# A minibinder on the exposed strand of a methyltransferase

One leucine in the target meets the binder with both its backbone and its side chain. It belongs to a strand of a methyltransferase from Hyphomonadaceae, and our 93-residue minibinder lays a strand of its own alongside. All structures and changes in binding here are a model's predictions, and none has been observed experimentally.

Here is the target: MQGPHELWFMPDNRPQGFGDPEETFAEIARILGDGGKLIVLDHAAPEGAPASTGGDTHRIDPDIITSLAEGAGLTLADTSDLFANPEDDGTRNVFDPTIRGSTDQFLFTFVK

And here is the starting binder: QHIEEIAKDKNARKLLKEILKLYEKEGIKEFGDEINVIIPSEDSGKMYAIILSPESNIKSAKILAKFLRKRFGENIRPVIIKSKKELEEFLNQ

Modelled complex:
């Protein structure tokens, strides 16, 4: 497994995957105390990319993460470009030698 | 054990150092609210769940760690850090 993007996506060779992503975020949110935070870092896929990029390129469209977290009742409180790389357009597999270690990554903070 | 591996991870170190800087800048001496950090490993291809939890919330932190392990198995490596001092020690490994 190569990161959080696979937790939220069912690759072809694991049809049940790791369970329903909406259920996963709901359980995280339920266990999190009032005022608690969820911080997610992952390799970015381009806007509109399907969730299958989690299995194909090991990336996820950041909008999929915000939709899951907000659907669980969490609120996006902050974003950061700390791990951003504008020279990575998000189309290469994160293990491609031309981008490995330098992928564009989003960093979101959600609050309950 | 997972804690030593996570302490050497480039993503984990960079993010946790920024969190620690924020605590120091704000004069925060202990964790007030739980912070759950889910990140990809830079090197191992695993995922880390780094739970920064005040002592008063440790039961919930343990429940979350157990849920993540049950749901994701060996694919997730949860660690609970219970204090600012433990976070500093974690980063000095």
């Amino acid at each position: 497994m190569q990161g959080p993007h696979e937790l939220w996506f069912m690759p072809d060779n694991r049809p049940q995957g790791f369970g329903d992503p909406e259920e996963t975020f709901a359980e995280i949110a339920r266990i999190l105390g009032d005022g608690g935070k969820l911080i997610v870092l992952d390799h970015a896929a381009p806007e509109g990319a399907p969730a299958s990029t989690g299995g194909d390129t090991h990336r996820i469209d950041p909008d999929i993460i915000t939709s899951l977290a907000e659907g669980a009742g969490l609120t996006l409180a902050d974003t950061s470009d700390l791990f951003a790389n504008p020279e990575d357009d998000g189309t290469r597999n994160v293990f491609d030698p031309t981008i490995r270690g330098s992928t564009d990554q989003f960093l979101f903070t959600f609050v309950k | 054990q997972h804690i030593e591996e996570i302490a050497k991870d480039k993503n984990a170190r960079k993010l946790l150092k920024e969190i620690l800087k924020l605590y120091e800048k704000e004069g925060i001496k202990e964790f007030g609210d739980e912070i759950n950090v889910i990140i990809p490993s830079e090197d191992s291809g695993k995922m880390y769940a780094i739970i920064l939890s005040p002592e008063s919330n440790i039961k919930s932190a343990k429940i979350l760690a157990k849920f993540l392990r049950k749901r994701f198995g060996e694919n997730i490596r949860p660690v609970i850090i219970k204090s600012k001092k433990e976070l500093e020690e974690f980063l000095n490994q």

That leucine is target Leu41, and the binder's first strand pairs with the stretch from target Lys37 to Leu41. On one side, the binder's second helix rests on target Leu82, Phe83 and Leu107. On the other, its third helix lies against the target helix carrying Thr24, Ile28 and Ile31. We compare each mutant with the best design so far.

## The paired strands and flanking helices

We begin in the binder's strand with Asn36→Ile, a large predicted gain. Asparagine makes backbone hydrogen bonds to target Lys37 and Ile39. Isoleucine keeps them and also packs against target Leu32 and Leu38. The likely benefit is a greasy, strand-friendly side chain covering hydrophobic surface that asparagine leaves unused. This becomes the best design so far.

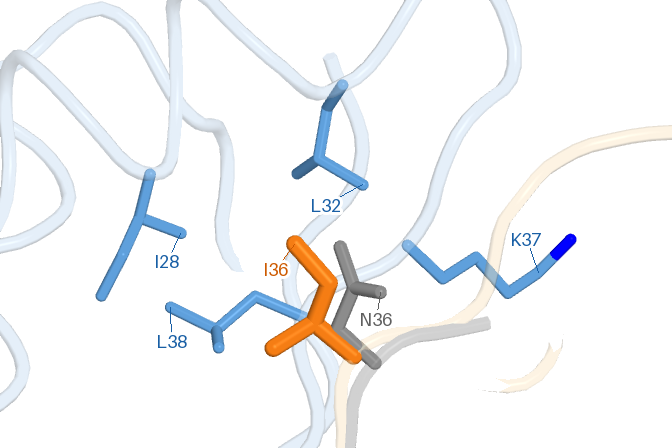
Asn36→Ile beside target Ile28, Leu32, Lys37 and Leu38, with the old side chain gray, the new one orange and target residues blue. Throughout, dashed lines are the polar contacts of just the one model drawn; some don't hold up in repeat predictions, and the text doesn't count them.

Leu15→Ile, in the second helix, together with Ile35→Val, in the strand, leaves predicted binding about the same. Position 15 adds target Leu41 to its contacts with Phe83 and Leu107, while position 35 still touches target Lys37 and Ile39. Binder Asn11 and Lys14 lose hydrogen bonds and Glu18 leaves target Leu82, perhaps offsetting the addition. Neither substitution is kept.

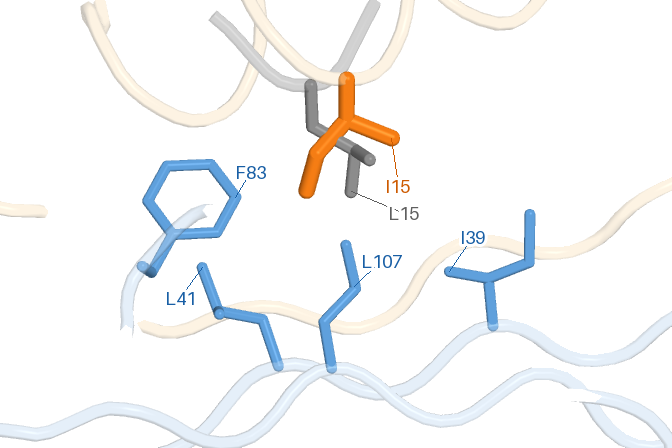
Leu15→Ile with target Ile39, Leu41, Phe83 and Leu107.

In the third helix, Ile63→Val is computed to be neutral. Both side chains rest on target Ile31, so the extra carbon seems dispensable. We stay with isoleucine.

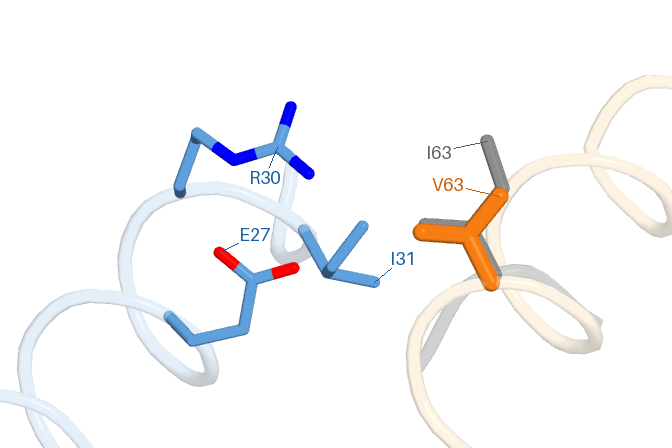
Ile63→Val near target Glu27, Arg30 and Ile31.

Combining Glu34→Arg, just before the strand, with Ile38→Pro, within it, gives a far poorer predicted binder. Position 34 loses its backbone bond to target Lys37. Ile38 packs on target Trp8 and Leu38 and pairs with the backbone of Ile39 and Leu41, whereas proline only grazes Leu38. The binder shifts, and neighboring strand contacts go too. Proline has no amide hydrogen to donate, which makes it the natural suspect, but the two effects are not separated. We discard both.

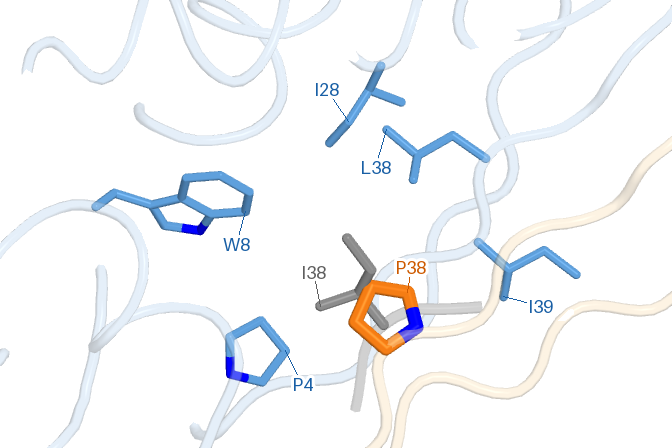
Ile38→Pro among target Pro4, Trp8, Ile28, Leu38 and Ile39.

## Around the rim of the site

With Lys10→Ser, in the second helix, predicted affinity hardly moves. Neither residue holds a steady target contact in this comparison, and the lysine stays.

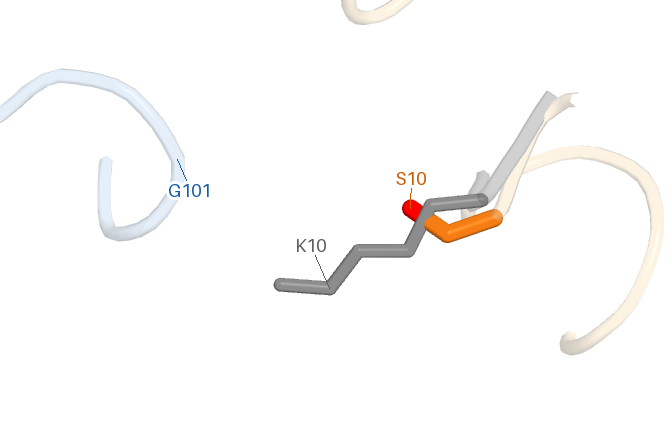
Lys10→Ser near target Gly101.

Glu34→Asp also makes no real predicted difference. Either loop residue bonds to target Lys37 through the backbone, which a shorter side chain need not disturb. We retain glutamate.

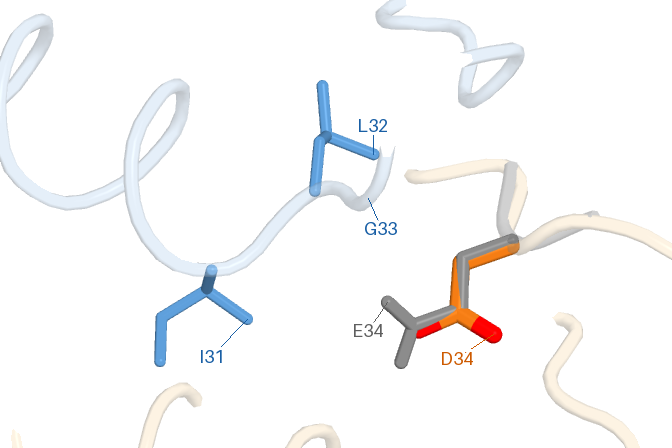
Glu34→Asp beside target Ile31, Leu32 and Gly33.

Now take Ile38→Ser with Phe72→Arg: predicted binding is weaker. Serine preserves the strand's hydrogen bonds and the contact with target Trp8, but loses target Leu38. In the third helix, Phe72 packs on target Leu7, Phe18 and Thr24. Arginine gives up Thr24, spreads along target Glu6 through Phe9 and bonds to their backbone. Those bonds may not repay the loss of hydrophobic side chains, though either substitution could be responsible. The pair is dropped.

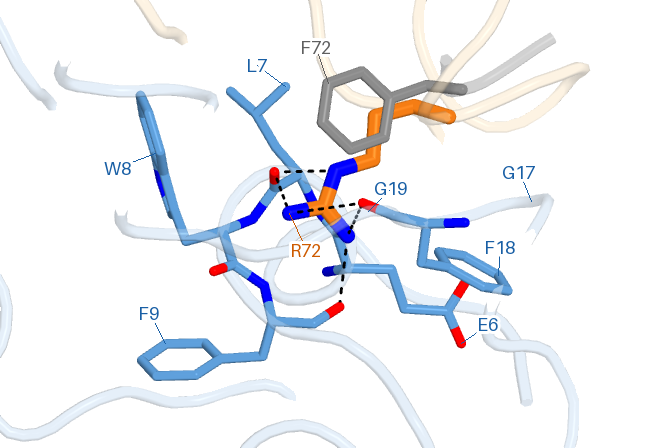
Phe72→Arg with target Glu6 through Phe9 and Gly17 through Gly19.

Leu15→Phe with Glu42→Gly is computed to be strongly unfavorable. The ring keeps leucine's contacts with target Phe83 and Leu107 and adds Ile39. In the loop after the binder's strand, Glu42 brushes target Phe95, Arg100 and Gly101, and glycine brushes only Arg100. These contacts do not explain so large a loss. Crowding by the ring or a looser loop might, and neither change goes forward.

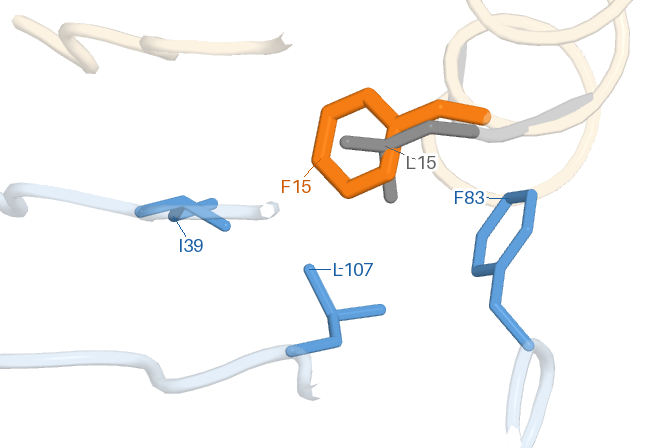
Leu15→Phe against target Ile39, Phe83 and Leu107.

For Asp33→Arg plus Ile76→Leu, the prediction is essentially unchanged. Loop position 33 stays on target Gly35 and adds a hydrogen bond to the backbone of target Asp34. Position 76, in the third strand, touches target Leu7 either way. An exposed hydrogen bond competes with water and may be worth little, and we keep neither substitution.

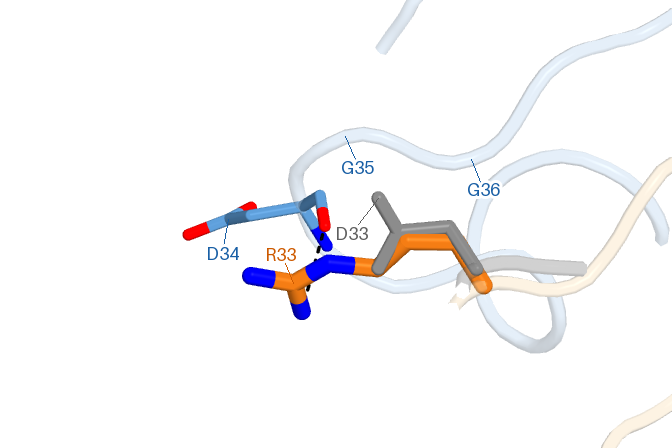
Asp33→Arg beside target Asp34, Gly35 and Gly36.

## The strand and the second helix

Ile39→Leu with Ser44→Asp yields a better predicted binder. Both isomers at strand position 39 pack on target Leu41. In the following loop, serine has no steady partner and aspartate just reaches target Phe95. Meanwhile binder Lys14 loses its hydrogen bond to target Leu82, and Leu15 leaves target Phe83. The contacts offer no clear explanation, and neither substitution can be credited alone. Both join Ile36 in the best design so far.

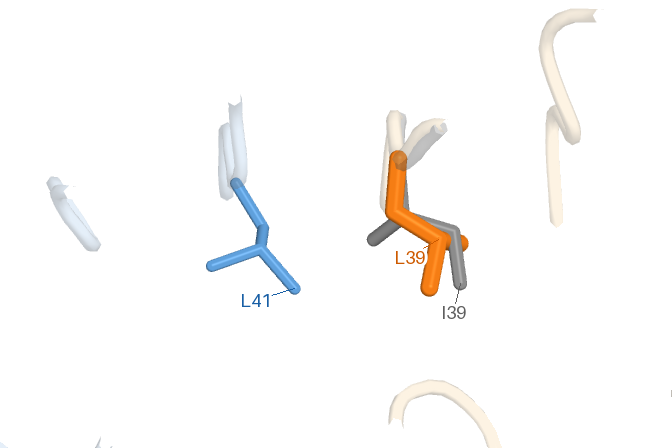
Ile39→Leu against target Leu41.

Lys14→Asp together with Val37→Gly brings a large predicted loss. From the second helix, lysine lies across target Leu82 and Phe83, while the shorter aspartate reaches only Phe83. In the strand, valine packs on target Ile39, which glycine scarcely meets. Both remove packing, and glycine may also loosen the strand, so the blame cannot be assigned. We set both aside.

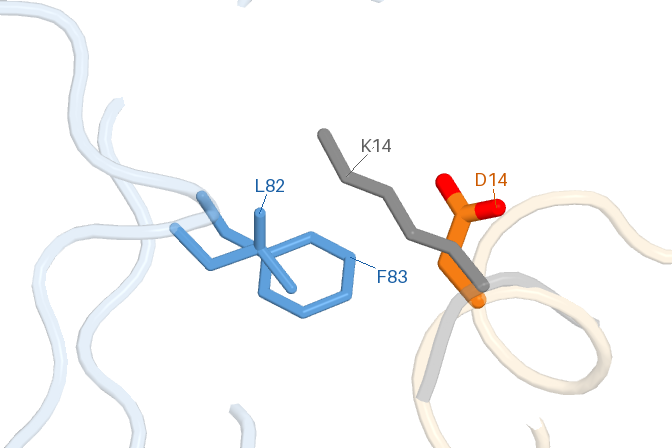
Lys14→Asp beside target Leu82 and Phe83.

## The third helix and the loop before the strand

Phe67→Ser leaves predicted affinity roughly level. The ring's packing on target Thr24 and Glu27 gives way to a hydrogen bond with Glu27. Elsewhere, binder Ser60 and Ile63 leave target Ile31 and Arg71 loses a bond to target Asp20, while binder Leu15 regains target Phe83 and Asp44 meets target Met1. These changes may balance out. Phenylalanine remains.

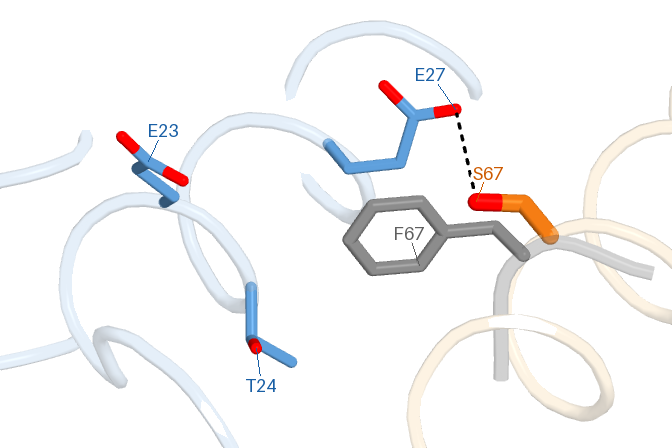
Phe67→Ser with target Glu23, Thr24 and Glu27.

Asp33→Glu with Phe72→Tyr is neutral in the prediction. Position 33 still sits on target Gly35. In the best design so far, Phe72 touches target Leu7 and Thr24, whereas tyrosine touches Trp8, Phe18 and Thr24. It also hydrogen-bonds to Thr24 as binder Arg71 stops doing so, which looks like an even trade. Neither is adopted.

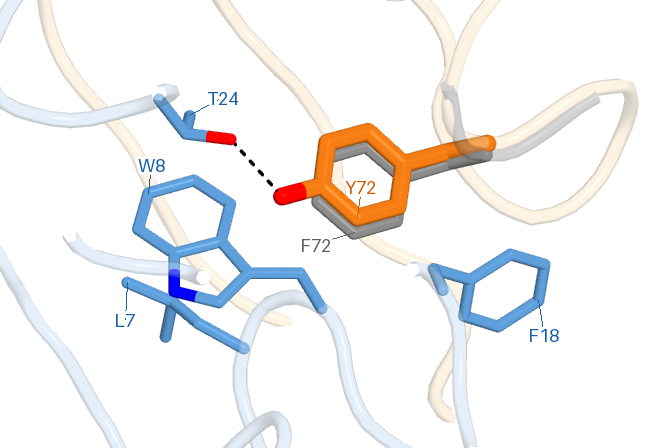
Phe72→Tyr among target Leu7, Trp8, Phe18 and Thr24.

Pairing Asp33→Asn with Lys46→Glu produces no clear predicted gain or loss. Asparagine keeps the contact with target Gly35. In the second strand, lysine only skims target Pro4 and glutamate has no steady partner, so little seems to be at stake. We leave both out.

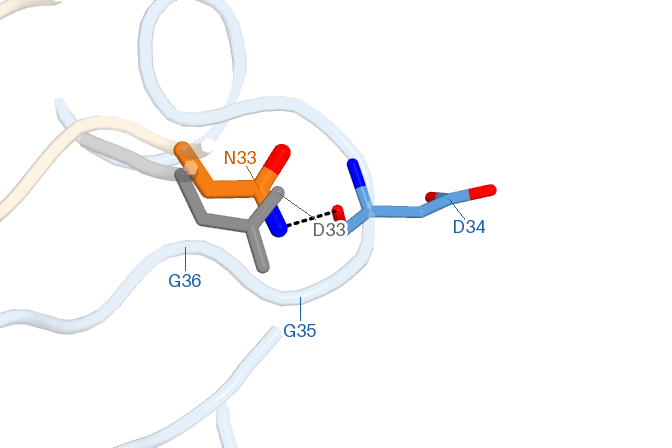
Asp33→Asn near target Asp34, Gly35 and Gly36.

Phe72→Met is a comparable predicted binder. Methionine holds on to target Leu7 and exchanges Thr24 for Phe18, suggesting that a flexible hydrophobic chain can stand in for the ring. It is not carried forward.

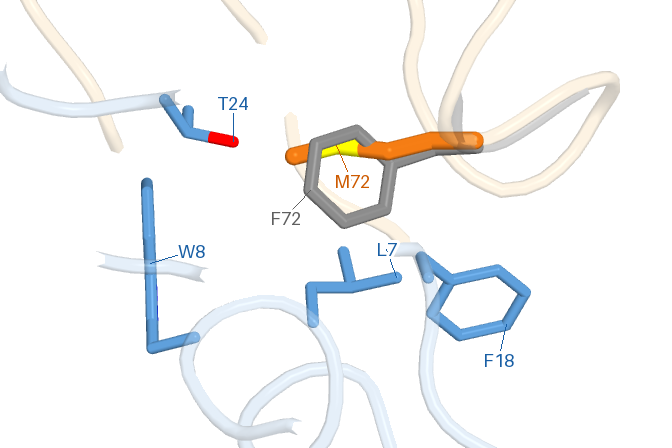
Phe72→Met with target Leu7, Trp8, Phe18 and Thr24.

With Asp33→Pro and Arg71→Lys, predicted binding again holds steady. Proline stays on target Gly35. In the third helix, lysine reproduces arginine's packing on target Gly19, its hydrogen bonds to Thr24 and the Asp20 backbone, and its salt bridge with Glu23. Binder Phe67 also picks up target Glu23. Either long, positive side chain appears to serve, and the design stays as it is.

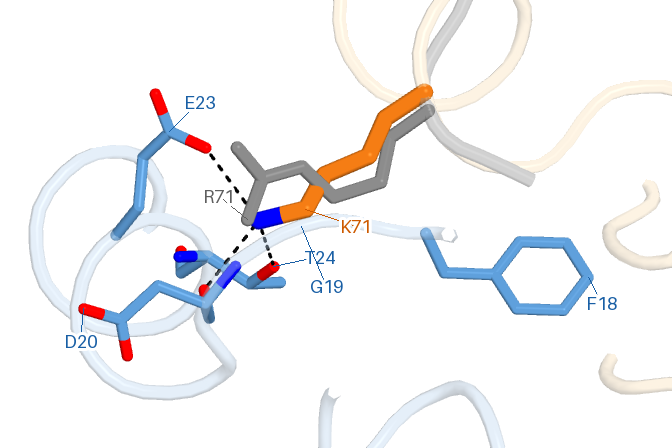
Arg71→Lys with target Phe18, Gly19, Asp20, Glu23 and Thr24.

## The interface as a whole

The best design overall carries Asn36→Ile, Ile39→Leu and Ser44→Asp. Its modelled interface is confident, and its predicted binding is far stronger than at the start.

Here is its sequence: QHIEEIAKDKNARKLLKEILKLYEKEGIKEFGDEIIVILPSEDDGKMYAIILSPESNIKSAKILAKFLRKRFGENIRPVIIKSKKELEEFLNQ

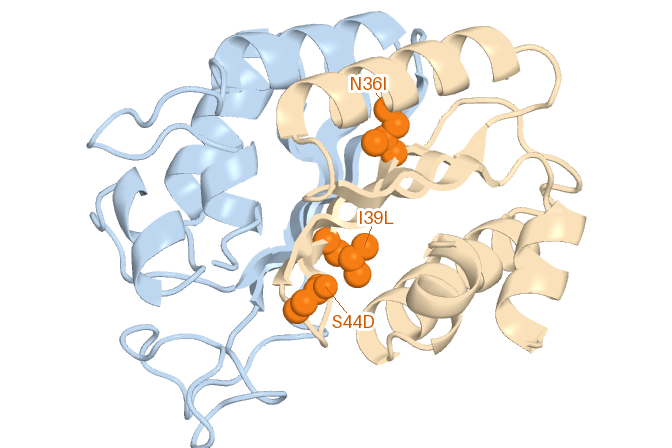
The final complex, with the target pale blue, the binder pale orange and side chains that differ from the start as orange spheres.

So what does this target want? The predictions favor a binder strand that pairs with target Lys37 through Leu41 and carries hydrophobic side chains. The clearest case is isoleucine at binder position 36, covering target Leu32 and Leu38. Evidence from paired substitutions supports keeping Val37 and Ile38, and taking Leu39 together with Asp44.

In the second helix, the predictions favor keeping a long side chain at 14 and an aliphatic one at 15, facing target Leu82, Phe83 and Leu107. The third helix is more permissive. It accepts arginine or lysine at 71, opposite target Glu23, and phenylalanine, tyrosine or methionine at 72, and it tolerates smaller residues at 63 and 67. Loop position 33 accommodates every replacement tried.

The changes to avoid are proline, glycine or serine in the middle of the pairing strand, along with aspartate at 14, phenylalanine at 15, glycine at 42 and arginine at 34 or 72. Each appears only in a double mutant with weaker predicted binding, so each is a caution whose individual cost remains unknown.